Fitting a minibinder to a mitochondrial import subunit

A phenylalanine, flanked by valines and an isoleucine, offers a broad greasy surface on a helix of our target, a mitochondrial import inner membrane translocase subunit from Chytriomycetaceae. The structures and outcomes here all reflect a computer's prediction of the interface, not a laboratory measurement.

The target sequence, possibly one domain of the protein: MEHLSESEKKDVSQFVQEEQQRAAFQQQIHLFTDVCWDKCLVNSKVKSGLDRYDEACISQCVERFVDSTKVIVNVFNQVAKDRNQ

The starting binder, with 89 residues in four helices: SSEEELEEQMVKQLKEFIENYEDLDDEIIENLVEFVKEVNKIINNLTLEEIAEAVKKMIEKLSDDEVEILQEFYKMQLEMLEEAREELQ

In silico complex, binder last:
Amino acid sequence: MEHLSESEKKDVSQFVQEEQQRAAFQQQIHLFTDVCWDKCLVNSKVKSGLDRYDEACISQCVERFVDSTKVIVNVFNQVAKDRNQ
Amino acid sequence: SSEEELEEQMVKQLKEFIENYEDLDDEIIENLVEFVKEVNKIINNLTLEEIAEAVKKMIEKLSDDEVEILQEFYKMQLEMLEEAREELQ
């Protein structure tokens, strides 16, 4: 079976695009976590594990990025609404 | 550095996102790319209130089309980050 119906070709293309988007976001999350790790564990890179302060720092750093993005979305939503008026 | 790599990934995400838009000229693409790069810098250096003010000023320079594109881009980013935050709990 070397050819697919047009419906089957569309389904495969949509699946591949969705998997590429998922992979790209997973990579972004890993880099985001790496940023938090570097900021929080400057001296902790020589020890064998995370202590409670390291884990709290990473959690707060991740929360900070999410909160910052939420602020940005809120600003865009307000500006877009004002411009559409 | 990790911050530079994150910036590069954010730009890559933007460029992939705008493939869904037809006939964007190079100047628009560059404006969008520069916006995303600047946002990445201000997130790391400013308070939440300062971020809101800085973003408002940056948006003043954008066309309505550019604002619409970036609004949808950051909505997508927020949805993905909120999912990641839930997984890290």

That phenylalanine is the target's Phe76. In each trial, a script edits the best binder so far, called the incumbent.

Trial 1 changes Leu6 to Ala and Ile43 to Gln. Leu6 rests on the target's Leu31, Phe32 and Val35, and Ile43 on its Phe65, Ser68 and Ile72. Is the prediction a gain, a loss or no change?

Result: No real change, so the incumbent stays. Ala6 hardly reaches the target, while Gln43 keeps much of the packing and hydrogen bonds to target Ser68 and Thr69. A loss and a gain may cancel.

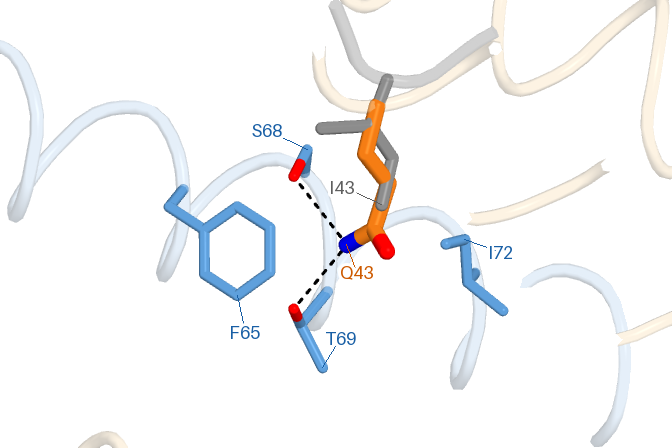
Binder Ile43 to Gln beside target Phe65, Ser68, Thr69 and Ile72, with the old side chain gray, the new one orange and target residues blue. In every panel, a dashed line is a polar contact in that particular model; only those that persist from model to model count as bonds in the text.

Trial 2 changes Asn44 to Gln and Gln71 to Arg. Asn44 grazes target Lys39 and Phe65, while Gln71 lies against Phe76 and hydrogen bonds to Asn77. Are these edits predicted to help, hurt or be neutral?

Result: Neutral. Gln44 remains marginal, and Arg71 reproduces both of the glutamine's interactions, probably because it too has a carbon stem and a polar tip.

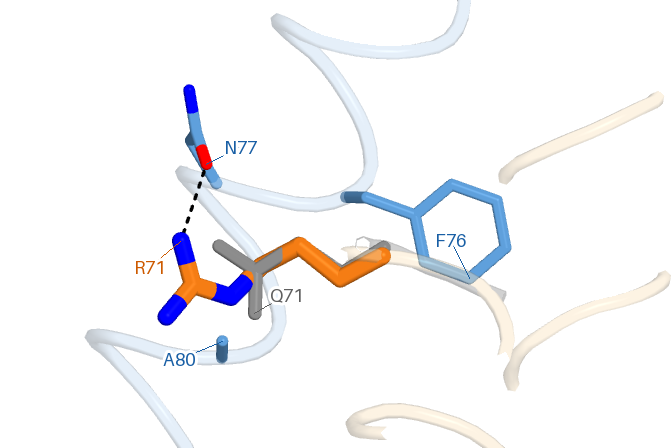
Binder Gln71 to Arg with target Phe76, Asn77 and Ala80.

Trial 3 changes Leu6 to Phe, Leu46 to Gly, Ile59 to Leu and Met80 to Ala. On the target, Leu6 touches Leu31, Phe32 and Val35, Ile59 covers Phe76 and Val79, and Met80 meets Phe25. Leu46 bonds to Arg64 through its backbone. Is the set tolerated without loss of predicted affinity?

Result: Yes, with predicted affinity about unchanged. Phe6 trades target Val35 for Gln28 and Phe65, and the other positions keep their partners. Even glycine can supply a backbone hydrogen bond.

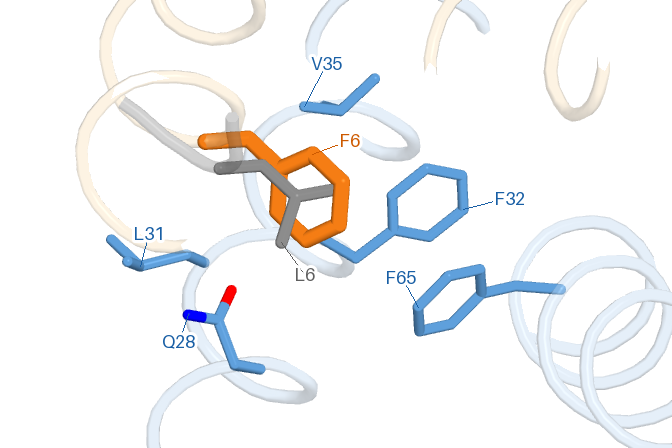
Binder Leu6 to Phe with target Gln28, Leu31, Phe32, Val35 and Phe65.

Trial 4 changes Gln9 to Asn. Gln9 hydrogen bonds to the backbone of target Ala24 and leans on Gln27, Gln28 and Leu31. By the best estimate, does this strengthen, weaken or preserve binding?

Result: Preserves it, by this estimate. The shorter amide lets go of Ala24 and bonds to target Gln28, which loses its bond to binder Gln77. The polar contacts seem merely reshuffled.

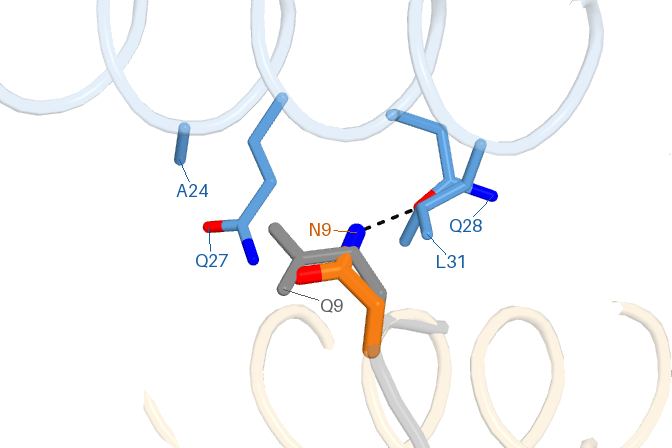
Binder Gln9 to Asn with target Ala24, Gln27, Gln28 and Leu31.

Trial 5 changes Lys56 to Gln, where the lysine rests on target Val75. Does this disrupt the modelled association?

Result: No, it is essentially unaffected. Gln56 lies on the same valine, suggesting that the contact depends on the side chain's carbons rather than its charge.

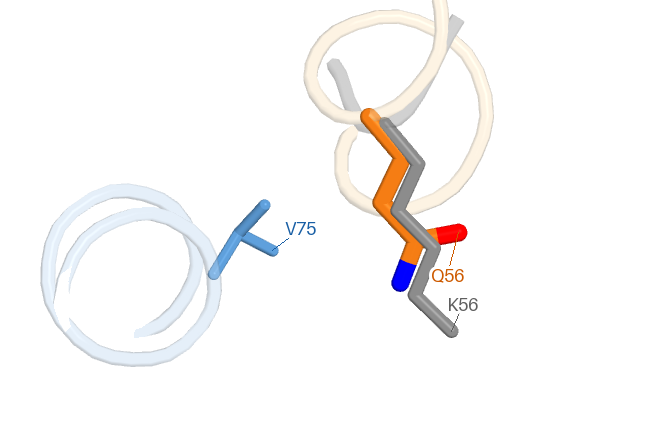
Binder Lys56 to Gln with target Val75.

Trial 6 changes Gln9 to Val, Ile59 to Trp, Ala84 to Ile and Leu88 to Phe. Gln9 spans the target from Ala24 to Leu31, Ile59 covers its Phe76 and Val79, Ala84 meets its Ile29, and Leu88 has no steady partner. Would this be a step backward?

Result: Yes, predicted binding worsens, and the edits are dropped. Val9 retains only target Leu31, and Trp59 leaves Phe76 to lie on Val79 and Arg83. Ile84 and Phe88 add contacts with target Phe32 and Val62, respectively. The losses may outweigh these additions, but no single edit can be blamed.

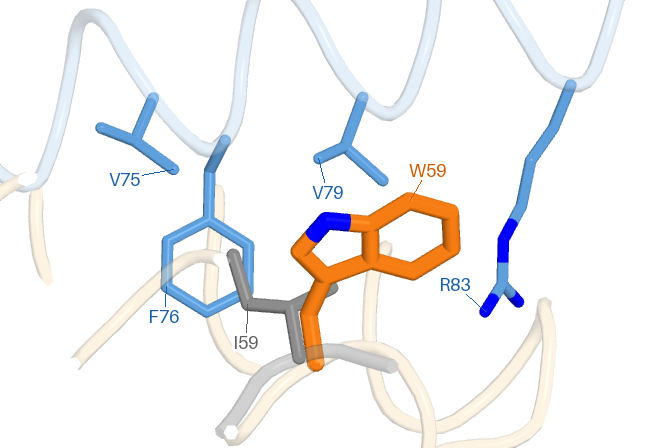
Binder Ile59 to Trp with target Val75, Phe76, Val79 and Arg83.

Trial 7 changes Gln9 to Phe and Ile43 to Val. Gln9 contacts target Ala24, Gln27, Gln28 and Leu31, while Ile43 sits on Phe65, Ser68 and Ile72. Should we expect a gain, a loss or no change?

Result: A predicted gain, and this becomes the incumbent. Phe9 gives up the hydrogen bond but spreads its ring over the same stretch of helix. Val43 releases target Ile72 and makes a backbone hydrogen bond to Arg64. Burying more nonpolar surface at position 9 could explain the gain, though the edits share the credit.

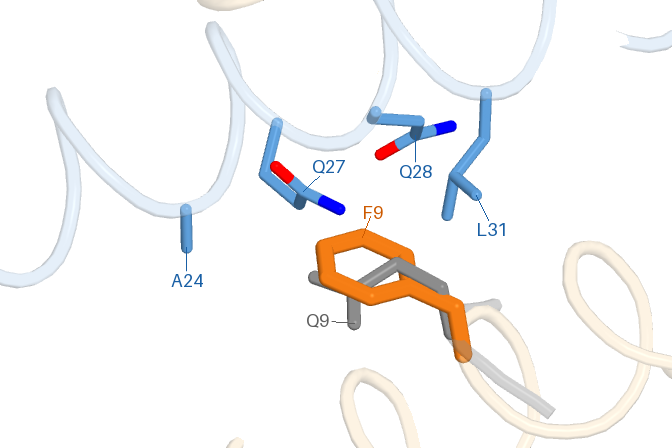
Binder Gln9 to Phe with target Ala24, Gln27, Gln28 and Leu31.

Trial 8 changes Asp64 to Asn and Ala84 to Ser. Asp64 forms a salt bridge with target Arg83, and Ala84 now nestles against Phe25 and Gln26. Would you rate the predicted effect helpful, harmful or neutral?

Result: Neutral. Asn64 still hydrogen bonds to the arginine, while Ser84 only brushes the target. The salt bridge appears replaceable.

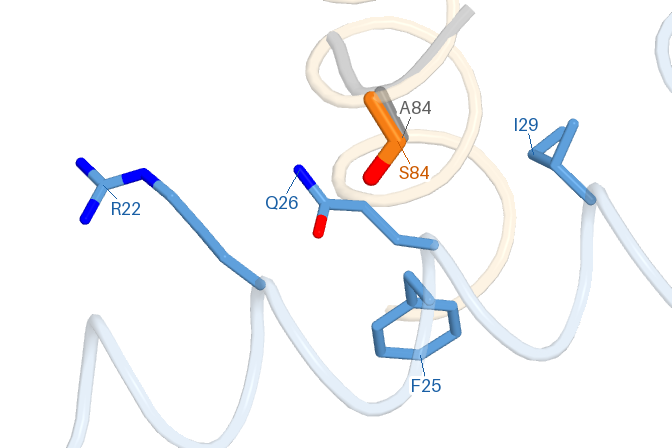
Binder Ala84 to Ser with target Arg22, Phe25, Gln26 and Ile29.

Trial 9 changes Ser2 to Pro and Val39 to Ala. Ser2 touches target Asp34 and Val35 and hydrogen bonds to Asp38, while Val39 meets Ile72. Are these edits tolerated without loss of predicted affinity?

Result: Yes, it holds about level. Pro2 keeps the packing without the hydrogen bond, and Ala39 nearly loses Ile72. Proline often suits the start of a helix, which may ease the swap.

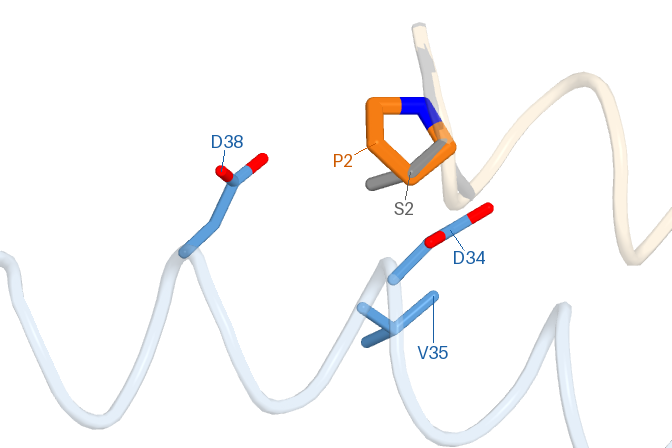
Binder Ser2 to Pro with target Asp34, Val35 and Asp38.

Trial 10 changes Arg85 to His. The arginine forms a salt bridge with target Glu63 but also lies near the positive charge of Lys70. Is binding estimated to strengthen, weaken or hold?

Result: Strengthens, by this estimate, and His85 joins the incumbent. It sits against target Ile29 and Glu63 with no salt bridge. A compact, mostly uncharged ring plausibly fits better here and relieves the repulsion from Lys70.

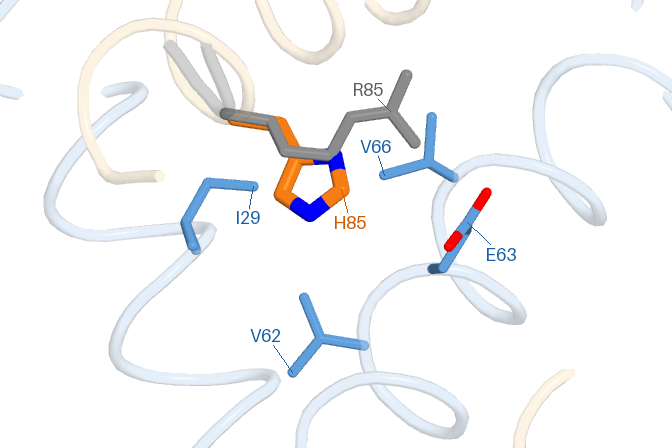
Binder Arg85 to His with target Ile29, Val62, Glu63 and Val66.

Trial 11 changes Lys75 to Leu, where the lysine only skims target Val73 and Asn77. Does this disrupt the predicted association?

Result: No, it is much the same. Leu75 also makes only glancing contact with Val73, so the extra hydrophobicity probably has little to work on.

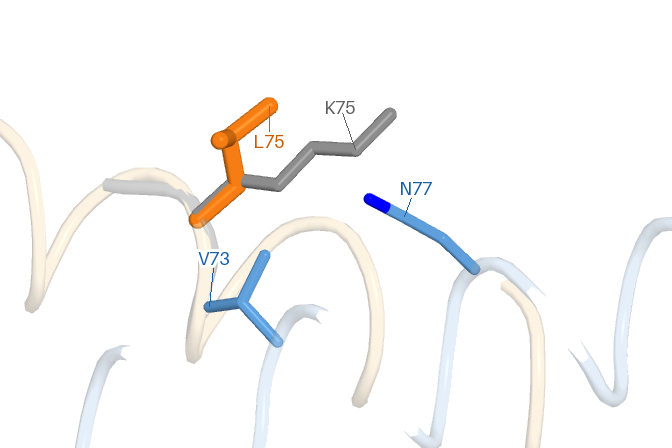
Binder Lys75 to Leu with target Val73 and Asn77.

Trial 12 changes Phe9 to Met, Leu46 to Gln, Glu60 to Ala and Leu88 to Glu. On the target, Phe9 covers the patch from Ala24 to Leu31, Leu46 bonds to Arg64 through its backbone, Glu60 grazes Arg83, and Leu88 now rests on Gln26 and Ile29. Is this predicted to be a step backward?

Result: No, more like standing still. Met9 keeps the patch except for Ala24, so a long nonpolar chain may stand in for the ring. Gln46 and Ala60 make faint contact, and Glu88 hydrogen bonds to target His30.

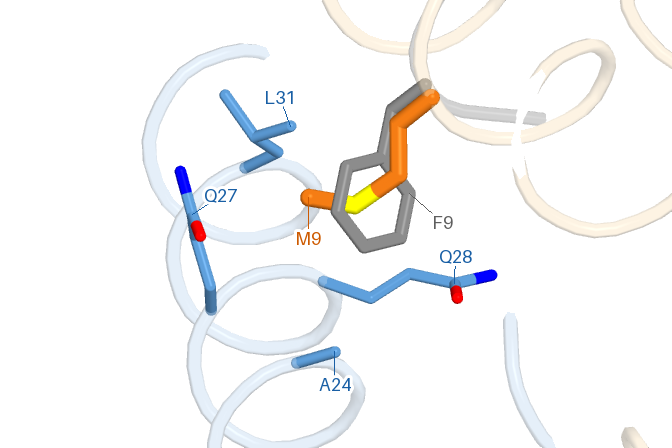
Binder Phe9 to Met with target Ala24, Gln27, Gln28 and Leu31.

Trial 13 changes Ser2 to Pro, Asn20 to Gln, Asn44 to Gln and Ala52 to Glu. Ser2 contacts target Asp34, Val35 and Asp38, while Asn44 now touches Phe65 and bonds to Lys39 through its backbone. Ala52 brushes target Val71 and Val75, and Asn20 has no regular partner. Is the forecast a gain, a loss or no change?

Result: No change to speak of. The hydrogen bonds at positions 2 and 44 go, Glu52 settles on the valines, and Gln20 stays unengaged. These small trades may balance.

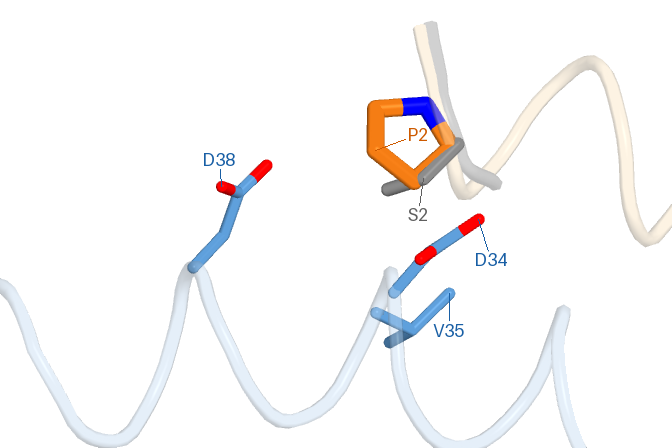
Binder Ser2 to Pro with target Asp34, Val35 and Asp38.

Trial 14 changes Leu81 to Phe. The leucine sits among target Phe25, Gln28, Ile29, Phe32 and Thr69. Is the edit predicted to help, hurt or be neutral?

Result: Hurts, so Leu81 stays. Phe81 keeps those neighbors and adds target Val66, but binder Lys56 loses Val75, Met76 loses Phe25, and Glu82 loses a salt bridge to Lys70. The ring probably overfills the pocket and displaces other contacts.

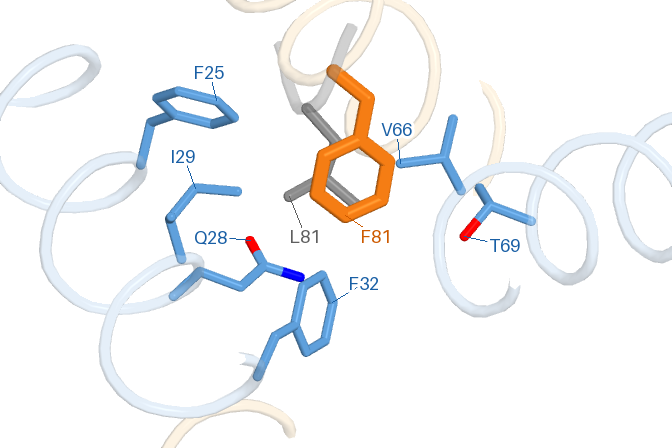
Binder Leu81 to Phe with target Phe25, Gln28, Ile29, Phe32, Val66 and Thr69.

Trial 15 changes Phe35 to Tyr, where the binder's ring meets target Phe76. Is this tolerated without loss of predicted affinity?

Result: Yes, with no clear shift either way. Tyr35 preserves the aromatic contact, and its hydroxyl finds no target partner, which may be why it adds nothing.

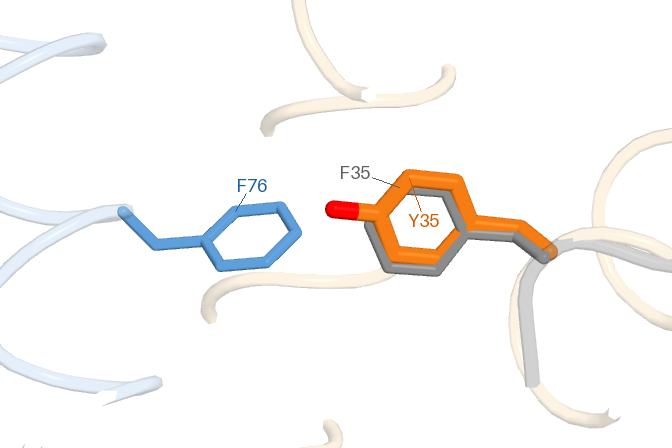
Binder Phe35 to Tyr with target Phe76.

Trial 16 changes Ser2 to Pro, Met10 to Ile, Asn44 to Gln and Leu78 to Tyr. On the target, Ser2 contacts Asp34, Val35 and Asp38, Met10 grazes Gln28, Asn44 meets Lys39 and Phe65, and Leu78 lies on Thr69, Lys70 and Val73. What is the best estimate: stronger, weaker or preserved binding?

Result: Stronger, by this estimate, and all four edits enter the incumbent. Tyr78 trades target Val73 for Val66 while staying on Thr69 and Lys70. Pro2 drops the Asp38 bond, and Ile10 and Gln44 keep their predecessors' contacts. Since Pro2 and Gln44 appeared in neutral sets, the tyrosine's broad ring is a plausible contributor, but it is never tested alone.

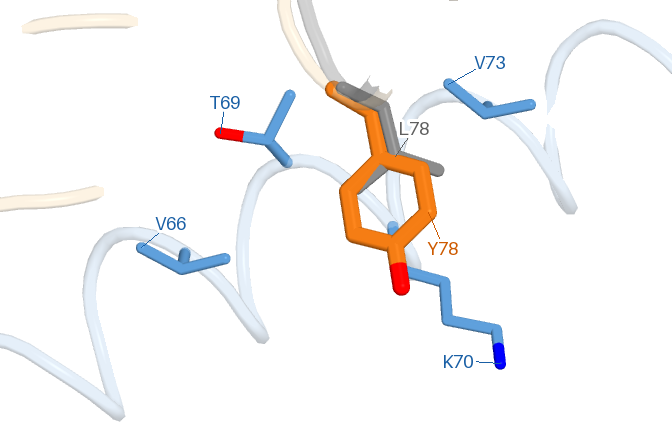
Binder Leu78 to Tyr with target Val66, Thr69, Lys70 and Val73.

Trial 17 changes Pro2 to Ile, Phe9 to Ser, Val43 to Lys and Tyr74 to Ile. Pro2 touches target Asp34 and Val35, Phe9 covers the patch from Ala24 to Leu31, Val43 packs against Phe65 and Ser68, and Tyr74 against Ile72 and Phe76. Does this disrupt the modelled association?

Result: Yes, severely, and the incumbent stays. Ser9 retains only a backbone bond to target Gln28. Lys43 reaches Thr69 and Ile72, bringing a charge into largely nonpolar surroundings. Ile2 and Ile74 keep the old partners, the latter adding Val73. The uncovered patch and the misplaced charge are likely suspects, though neither is isolated.

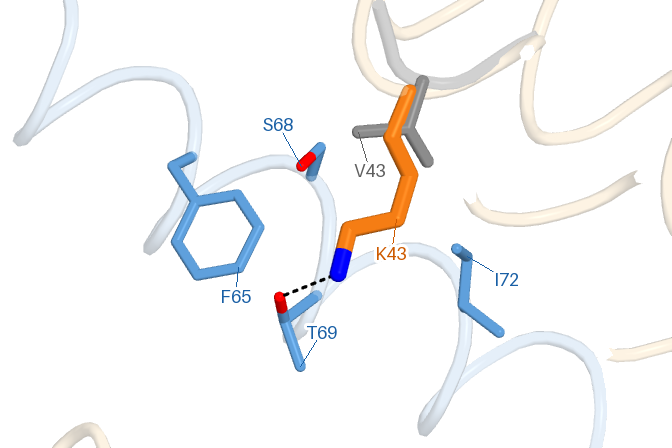
Binder Val43 to Lys with target Phe65, Ser68, Thr69 and Ile72.

Trial 18 changes Val39 to Ala and Met80 to Glu. Val39 touches target Ile72, and Met80 lies along Gln21 and Phe25. Would this be a step backward in predicted binding?

Result: No, it stays about where it was. Ala39 again loosens its hold, while Glu80 keeps Phe25 and hydrogen bonds to Gln21. Position 80 seems exposed enough to accept a charge.

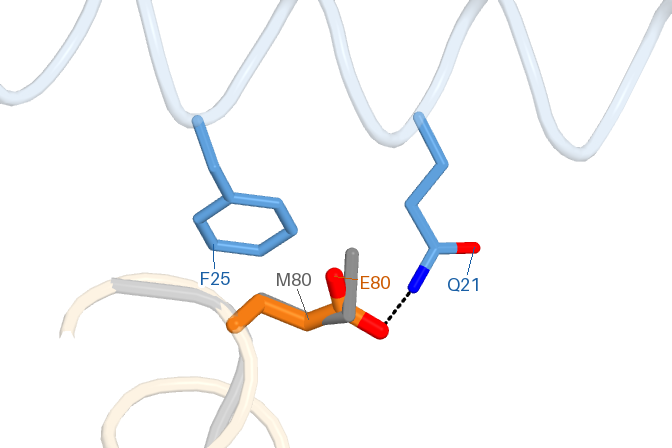
Binder Met80 to Glu with target Gln21 and Phe25.

Trial 19 changes Val55 to Thr and Asp64 to Glu. Val55 rests on target Val75, and Asp64 pairs with Arg83. Is the computed outcome a gain, a loss or no change?

Result: No appreciable change. Thr55, shaped much like valine, keeps its contact. Glu64 loses the salt bridge, and the backbones of binder Ile59 and Ser63 also release Arg83, suggesting that this polar cluster contributes little.

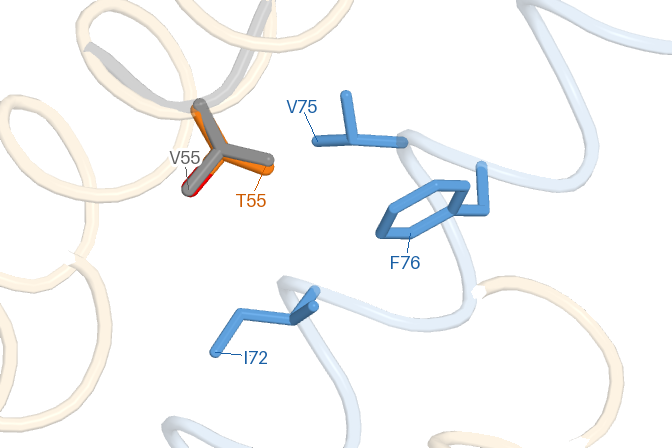
Binder Val55 to Thr with target Ile72, Val75 and Phe76.

The best design overall comes from trial 16. It carries Ser2 to Pro, Gln9 to Phe, Met10 to Ile, Ile43 to Val, Asn44 to Gln, Leu78 to Tyr and Arg85 to His. Its predicted binding is far better than the starting binder's, and its modelled interface is confident.

The final sequence: SPEEELEEFIVKQLKEFIENYEDLDDEIIENLVEFVKEVNKIVQNLTLEEIAEAVKKMIEKLSDDEVEILQEFYKMQYEMLEEAHEELQ

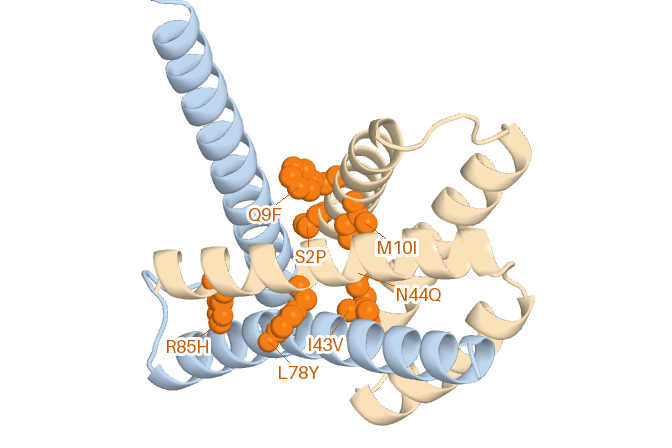
The whole final complex, with the target pale blue, the binder pale orange and side chains that differ from the start as orange spheres.

What does this target want? The predictions favor well-fitted, mostly nonpolar cover along its helices. Target Phe76 is enclosed by binder Phe35, Ile59, Val67, Leu70, Gln71 and Tyr74. Binder position 9 appears to suit a large nonpolar side chain, Phe or Met, across target Gln27, Gln28 and Leu31. The best design pairs this with a compact Val43 against target Phe65, and Tyr78 along target Val66, Thr69 and Lys70. Single edits give the clearest guidance, favoring Leu over Phe at binder position 81 and His over Arg at 85.

The predictions argue against overfilling the pocket at 81 or placing a positive charge at 85, near target Lys70. More tentatively, since the evidence comes from combined edits, they disfavor Val or Ser at binder position 9, Lys at 43 and Trp at 59. Hydrogen bonds and salt bridges to target Asp38 and Arg83 look negotiable, and appear to matter less than the fit of the packed side chains.